User: A phenylalanine flanked by tyrosines gives this site an aromatic patch, beside a run of hydrophobic strands. The target is a YqiA/YcfP family alpha/beta hydrolase from Neisseria meningitidis, and I have a 65-residue minibinder.

Target: MLSNLKTGNNILGLPEFELNGCRFLYKKGIEKTIITFSAFPPKDIAQKYNYIKDFLSSNYTFLAFLDTKYPEDDARGTYYITNELDNGYLQTIHCIIQLLSNTNQEDTYLLGSSKGGVGALLLGLTYNYPNIIINAPQAKLADYIKTRSKTILSYMLGTSKRFQDINYDYINDFLLSKIKTCDSSLI

Starting binder: MKRRFRKREITDDAVEDPILRKVARKMFERLSAEAKDVRMVLLESDNGTPIFNVGSNDSDILDLF

Co-folded model of the target and the binder:
């Protein structure tokens, strides 16, 4: 089953897989599962998997993810948010982890720097992963993306002028919305 | 329902796993070469919450919590 998902690429001896547009590396291990998220590459540089060398020789299960392949004309990713402004890409990552992780979420660690830190934080807050180790994530996503790639921002805002301001604010405050999860203490 | 977080400045010694500790140290060192006032901050939403490091003050990320 997993062999049907191989892209044919190998990175540092690990086979690359793809499911529903989500590219990842996988190594089965024990005890802990380490999930990494790629950072934003320089212009004209392809996305690269992060932290491979730090965990390659460990006994831990290791899953490394790239961001989306979009937009086509700047394929450096969309900050793990689909252009539909929903959790679809994060849901795919979560499903891959559920399928391949052999440890509980309490033993699963999400790691990322910069854009990868945003990915780790979004996944962890959305699906209640308790172990998040991040470095310099951006808080106001649309404001930051605007300074890095107007192409990526334009893609994420969509083509409707009517909704662009609403979508800008939604993207910009996406992390805040995940942090402000409703309290269930009123059961 | 709003999550509530407590913020506590820590060092990499708070990371019990030696491999994860080394990674956290590398994150701190790499960011410190580019920025000033880099800190490790643990954000705890419940008792026993594992380590949650944010290594930068540049993005105002801690103000969201």
């Amino acid at each position: 089953m997993l062999s049907n998902l191989k892209t044919g690429n190998n990175i540092l001896g690990l086979p690359e897989f793809e499911l529903n547009g989500c590219r990842f590396l996988y190594k089965k291990g024990i005890e802990k599962t380490i999930i990494t998220f790629s950072a934003f590459p320089p212009k004209d540089i392809a996305q690269k998997y992060n932290y491979i060398k730090d965990f390659l020789s460990s006994n831990y299960t290791f899953l490394a993810f790239l961001d989306t392949k979009y937009p086509e004309d700047d394929a450096r990713g969309t900050y793990y948010i689909t252009n539909e402004l929903d959790n679809g890409y994060l849901q795919t990552i979560h499903c891959i982890i559920q399928l391949l992780s052999n440890t509980n979420q309490e033993d699963t660690y999400l790691l990322g720097s910069s854009k990868g830190g945003v990915g780790a934080l979004l996944l962890g807050l959305t699906y209640n992963y308790p172990n998040i180790i991040i470095n310099a994530p951006q808080a106001k996503l649309a404001d930051y993306i605007k300074t890095r790639s107007k192409t990526i921002l334009s893609y994420m805002l969509g083509t409707s002028k009517r909704f662009q301001d609403i979508n800008y604010d939604y993207i910009n405050d996406f992390l805040l919305s995940k942090i402000k999860t409703c309290d269930s203490s009123l059961i | 329902m709003k999550r509530r977080f407590r913020k506590r400045e820590i060092t990499d010694d708070a990371v019990e796993d030696p491999i994860l500790r080394k990674v956290a140290r590398k994150m701190f060192e790499r960011l410190s070469a580019e920025a000033k006032d880099v800190r490790m901050v643990l954000l705890e939403s419940d008792n026993g919450t594992p380590i949650f490091n944010v290594g930068s003050n540049d993005s105002d990320i801690l103000d969201l919590f």

Reply: That is the target's F55. Every structure and binding effect here is a computer prediction, not a measurement. Mutations always refer to the binder and are judged against the template, the best design so far.

User: Binder M27 rests on target Y51, I133 and N135, and binder L64 on A139, L175, L176 and I179. Before I order M27V+L64W, does it hurt binding?

Reply: Yes, predicted binding suffers badly, and no reliable complex emerges. Valine may leave a gap, or tryptophan may crowd its pocket; this mutant cannot separate them.

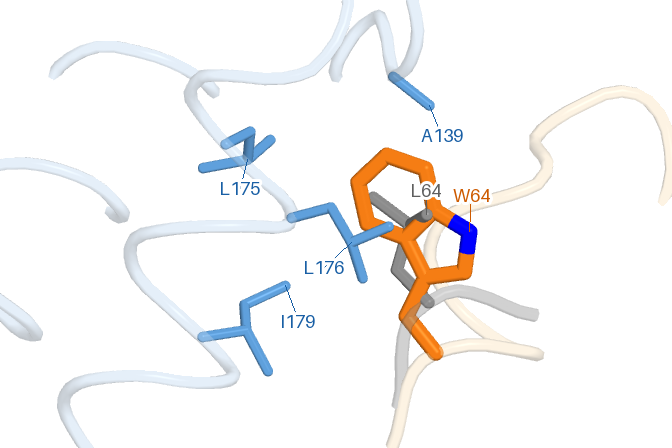
L64W beside target A139, L175, L176 and I179, with the old side chain gray, the new orange and the target blue. Only one of the repeated predictions is pictured each time, with dashes for its possible hydrogen bonds; the text follows the consensus of the predictions, so the two can differ.

User: Binder K2 grazes target K180, C182 and D183. Will K2A bind worse?

Reply: No, better in the prediction, so it becomes the template. Alanine still brushes K180 and C182. The contacts explain little, though removing a positive charge near K180 may help.

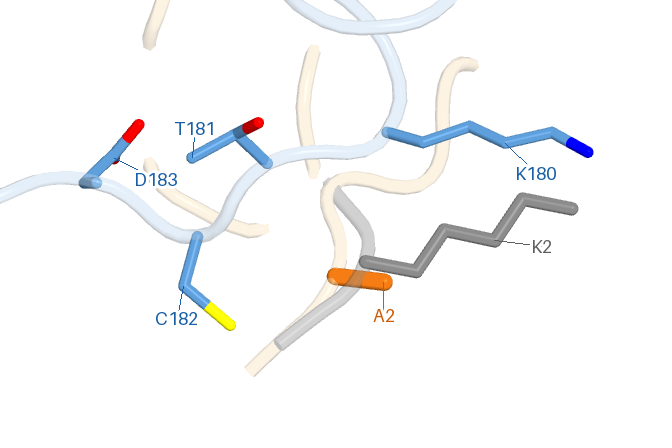
K2A near target K180, C182 and D183.

User: What is the expected affinity change for S59N+I61L? Binder S59 has no steady partner, while I61 lies against target P137 and A139.

Reply: A decrease. The asparagine brushes P137 and the leucine adds target I179, but binder R3 loses its hold on target L125 and N128. The cause is unclear.

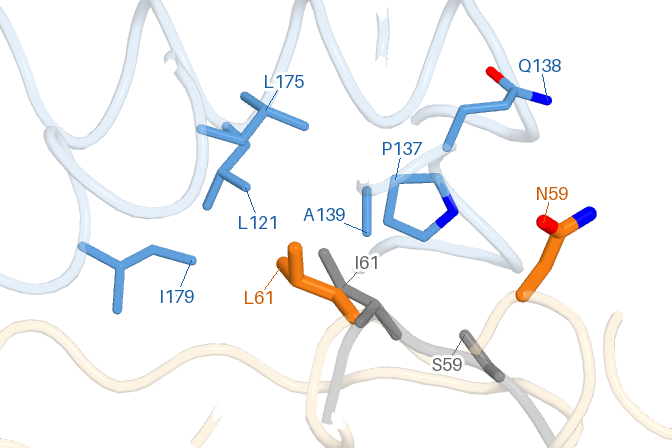
S59N+I61L near target P137, A139 and I179.

User: Binder R3 hydrogen-bonds to target N128 and the L125 backbone; binder L20 meets F55, Y109, L111 and I133. Does R3K+L20V hurt?

Reply: No, it is predicted to help, and both mutations join the template. Lysine finds no steady partner, while valine keeps all but L111. The binder shifts, its V23 reaching L111 and its E44 pairing backbones with target K180. A smaller side chain may let the helix settle, but either mutation could be responsible.

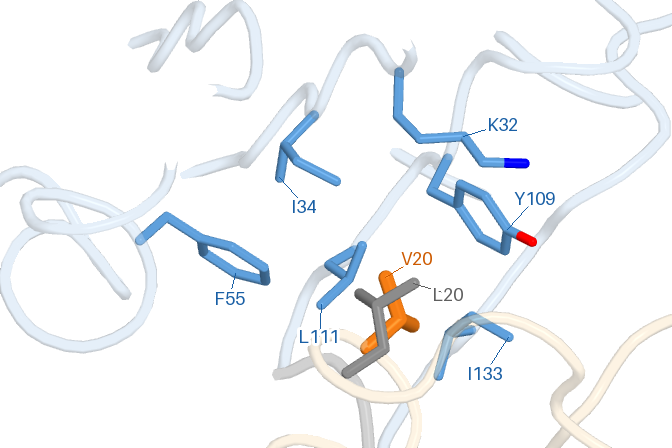
L20V among target F55, Y109, L111 and I133.

User: Binder N53 touches target I134 and hydrogen-bonds to the A136 backbone. Is N53D going to bind worse?

Reply: Yes, far worse by prediction, with no dependable pose. Aspartate lacks asparagine's side-chain hydrogen donor and probably puts a charge in a sheltered, greasy spot.

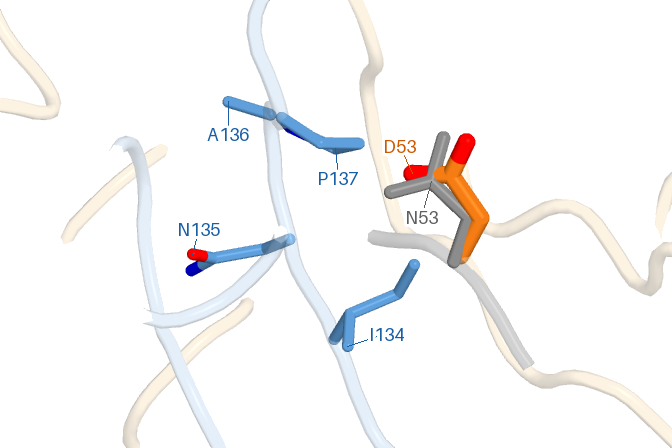
N53D beside target I134 and A136.

User: What change is expected for F52Y+N53V? Binder F52 pairs backbones with target I132 and I134 and leans on I133; N53 meets I134 and A136.

Reply: A decrease in affinity. Tyrosine preserves those contacts, but valine keeps only I134 and the binder shifts. The lost A136 hydrogen bond may contribute, though neither mutation is isolated.

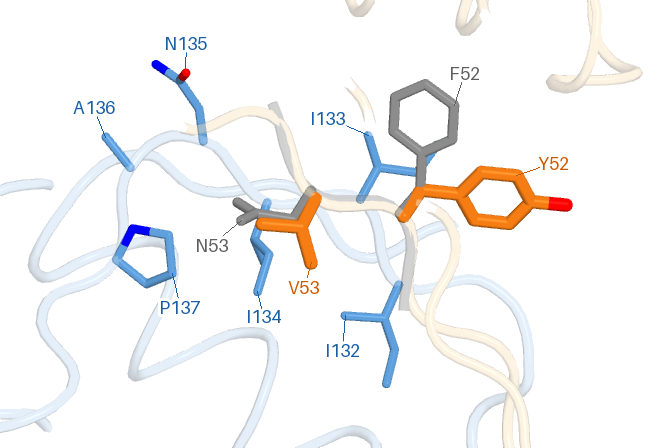
F52Y+N53V along target I132, I133, I134 and A136.

User: Binder V20 sits on target F55, Y109 and I133, D63 has no steady partner, and L64 now grazes P137, A139, L176 and I179. Before I order V20M+D63N+L64I, does it hurt?

Reply: Yes, predicted binding suffers heavily. Methionine adds L111, asparagine stays unengaged, and isoleucine rests on A139 and L176. Binder E44 loses a salt bridge to target K180. Extra packing is no guarantee, and no single culprit stands out.

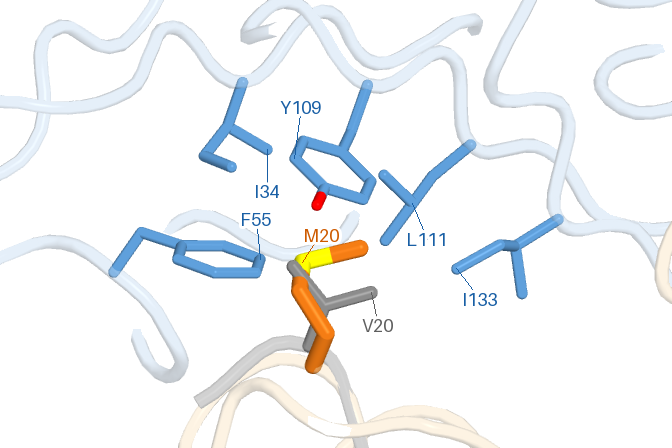
V20M among target F55, Y109, L111 and I133.

User: Binder M27 now spans target Y51, L111, I133 and N135. Will M27S bind worse?

Reply: Yes, much worse in the model. Serine hydrogen-bonds to N135 but loses the other partners, and the pose moves. One polar bond apparently cannot replace a long hydrophobic side chain.

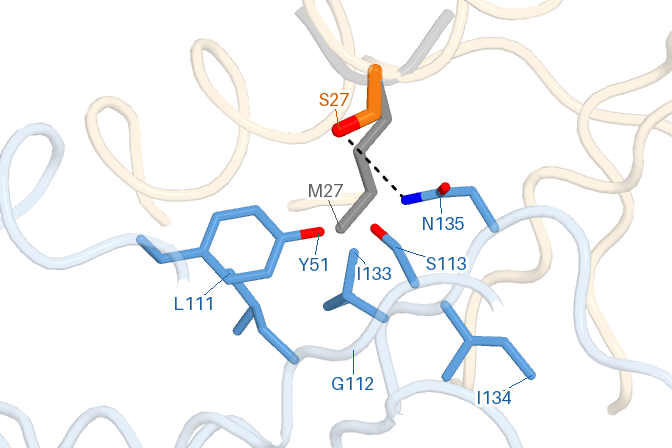
M27S near target Y51, L111, I133 and N135.

User: Binder P50 only skims target P130 and I132. What affinity change is expected for P50L?

Reply: A decrease. Leucine just brushes I132, and the binder shifts, parting its E44 from target K180. The local contacts offer little explanation.

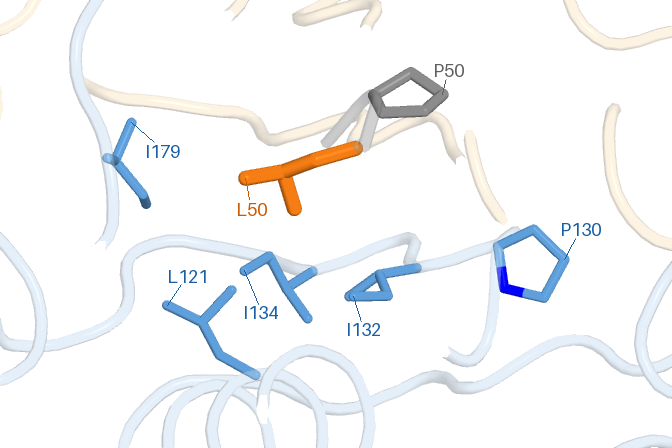
P50L near target P130 and I132.

User: Binder S45 lightly touches target L125, K178, I179 and K180. Does S45D hurt binding?

Reply: Yes, the predicted loss is large. Aspartate makes no steady contact despite the nearby lysines, and the binder moves. Perhaps a carboxylate is poorly accommodated beside L125 and I179.

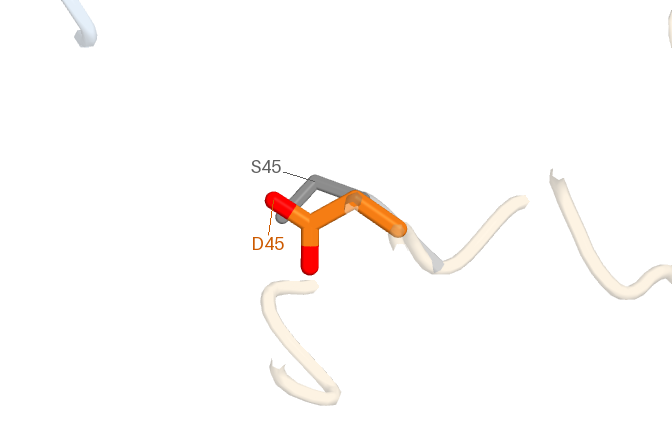
S45D, with the old binder laid onto the new pose and no target residue close enough to draw.

User: Binder F5 lies on target L176, I179 and T181; D17 hydrogen-bonds to Y60 and touches Y109; D46 pairs backbones with K178. Will F5M+D17T+D46S bind worse?

Reply: Yes, far worse as modelled, with no trustworthy pose. Several separate contact points change together, so the blame cannot be divided.

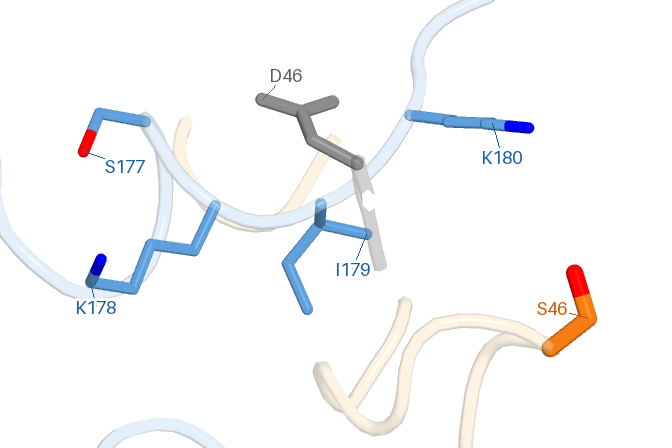
D46S near target K178, I179 and K180, with the mutant laid onto the template's pose.

User: What is expected of P50L+F52Y? Binder P50 skims target P130 and I132, and F52 runs along I132, I133 and I134.

Reply: No affinity change to speak of, so the template stays. Tyrosine keeps phenylalanine's contacts, and leucine now forms backbone hydrogen bonds with P130 and I132. Unlike proline, it has a backbone NH to offer, and F52Y seems to offset the cost it carried alone.

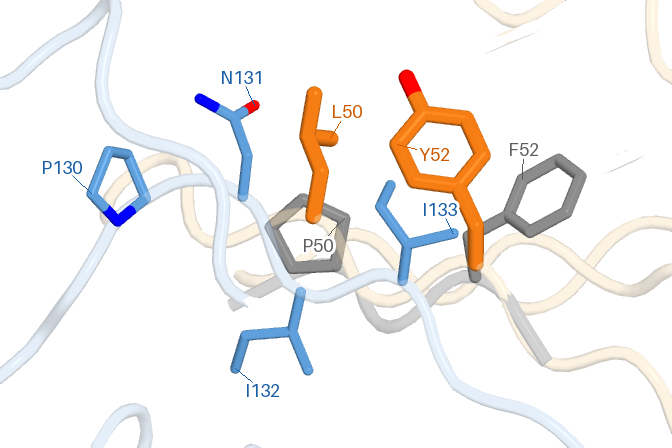
P50L+F52Y along target P130, I132 and I133.

User: Binder S59 has no steady target contact. Before I order S59N alone, does it hurt?

Reply: No, it is predicted to be essentially neutral, and is not kept. Asparagine merely brushes target A136 and P137. That hints that I61L drove the earlier loss, although the template has since changed.

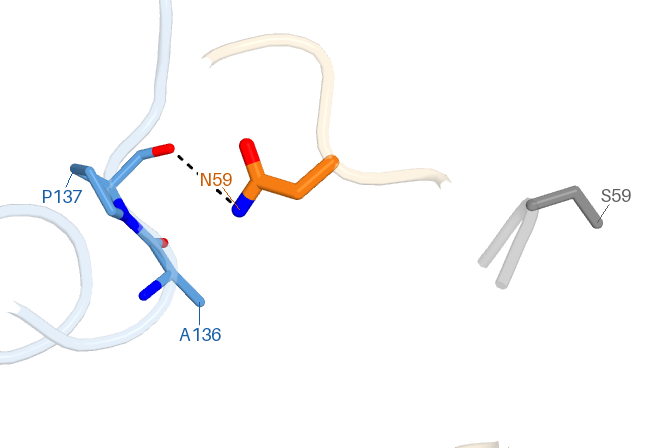
S59N near target A136 and P137, with the old binder laid onto the new pose.

User: Binder R30 grazes target Y51 and D54. Is R30H going to bind worse?

Reply: Yes, worse in the prediction. Histidine holds neither contact. Shorter and mostly uncharged, it probably gives up a loose attraction to D54.

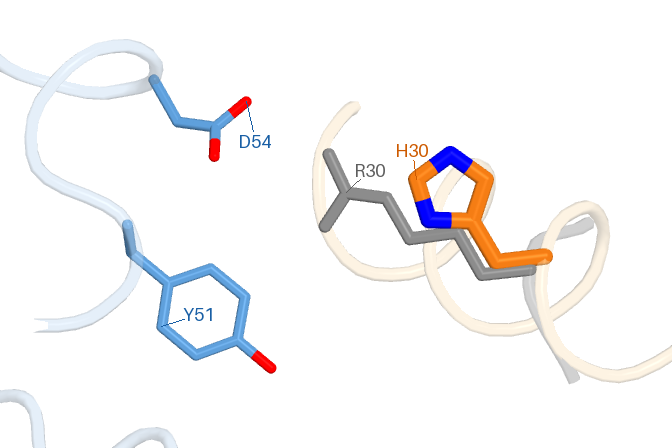
R30H near target Y51 and D54.

User: Binder I19 rests on target F55 and Y60, and S45 skims L125 and K178 through K180. What change is expected for I19L+S45D?

Reply: A large decrease in affinity. Leucine keeps both aromatic partners, aspartate again has none, and the pose shifts. S45D was similarly damaging alone, so this says little about I19L.

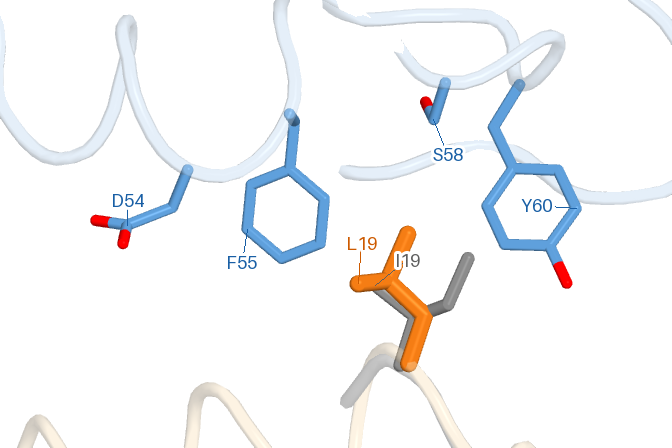
I19L beside target F55 and Y60.

User: Binder P50 skims target P130 and I132, F52 follows I132 through I134, and S59 is unengaged. Does P50L+F52Y+S59N hurt?

Reply: No, it is predicted to help, and becomes the template. Leucine and tyrosine pair backbones with the target strand, while asparagine brushes A136 and P137. As the binder shifts, its D17 regains a salt bridge to target K32, and its L64 settles on L175 and L176. The pair and S59N were each neutral, so the gain seems to need them combined.

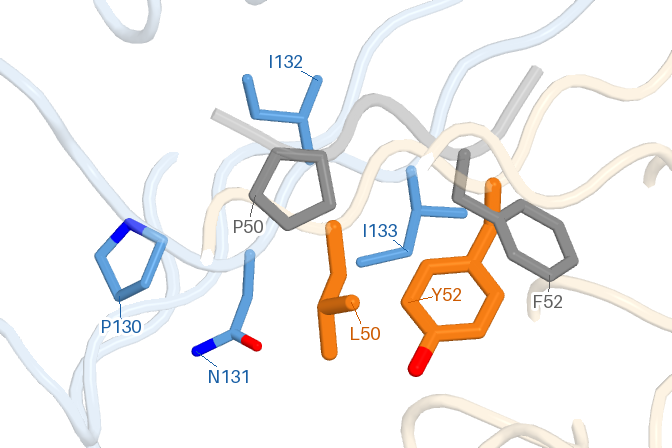
P50L+F52Y along target P130, I132 and I133.

User: Binder D17 bonds to target K32 and Y60, L31 grazes N135 and A136, and L64 packs against A139, L175, L176 and I179. Will D17E+L31M+L64I bind worse?

Reply: Yes, worse as computed. Glutamate switches to target Y109, methionine only grazes N135, and isoleucine loses L175 and I179. Binder I19 and V20 also leave target F55. Any of these losses could contribute.

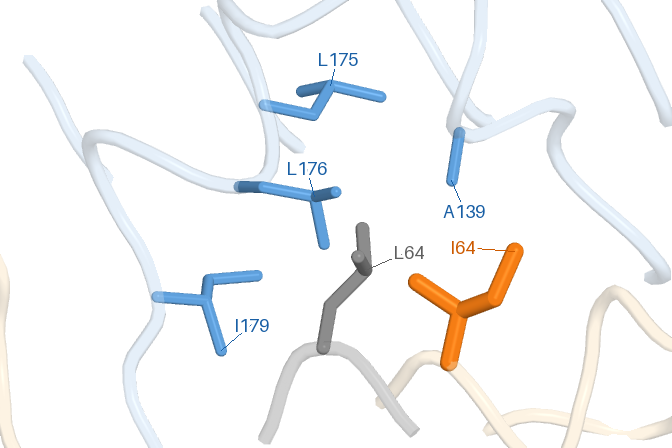
L64I near target A139, L175, L176 and I179.

User: What affinity change is expected for D17Y, given that aspartate's salt bridge to target K32 and hydrogen bond to Y60?

Reply: A large decrease. Tyrosine loses both and just brushes target Y109, while binder V23 leaves target Y51 and D54. The short carboxylate probably helps position the adjoining helix.

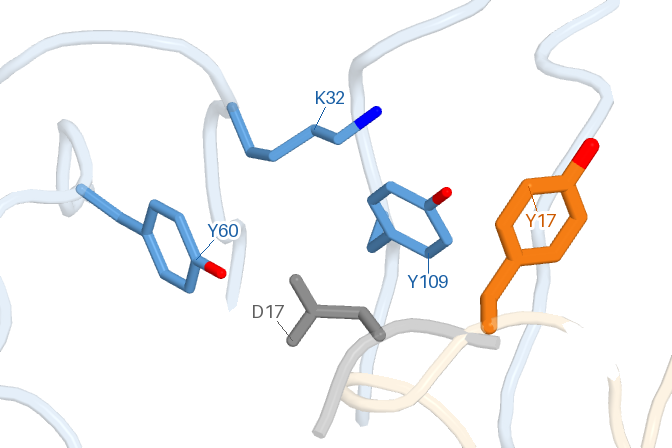
D17Y near target K32, Y60 and Y109.

User: Which design comes out best, and what does this target want?

Reply: The best carries K2A+R3K+L20V+P50L+F52Y+S59N, with a confidently modelled interface and far better predicted binding than the start.

Final binder: MAKRFRKREITDDAVEDPIVRKVARKMFERLSAEAKDVRMVLLESDNGTLIYNVGSNDNDILDLF

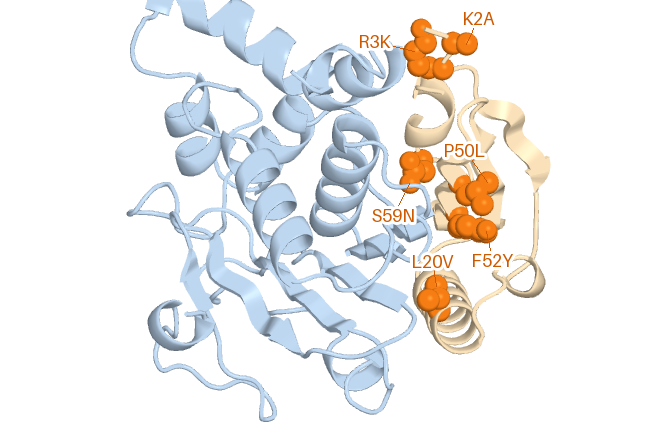
The final complex, target pale blue and binder pale orange, with side chains that differ from the start as orange spheres.

The predictions favor a hydrophobic helix face, with binder I19, a compact V20 and V23 around target F55, and a long M27 reaching target Y51 and I133. Charges sit at its rim: binder D17 meets target K32, binder K26 meets target D54, and arginine is preferred to histidine at position 30.

They also favor binder L50, Y52 and V54 pairing backbones along target P130 to A136, with L50 and Y52 paying off only alongside N59. Binder F5, I61, L64 and F65 cover the greasy patch around target A139 and I179.

They disfavor aspartate at binder positions 45 and 53, serine at 27 and tyrosine at 17. Replacing binder L64 also fared poorly, though always alongside other mutations.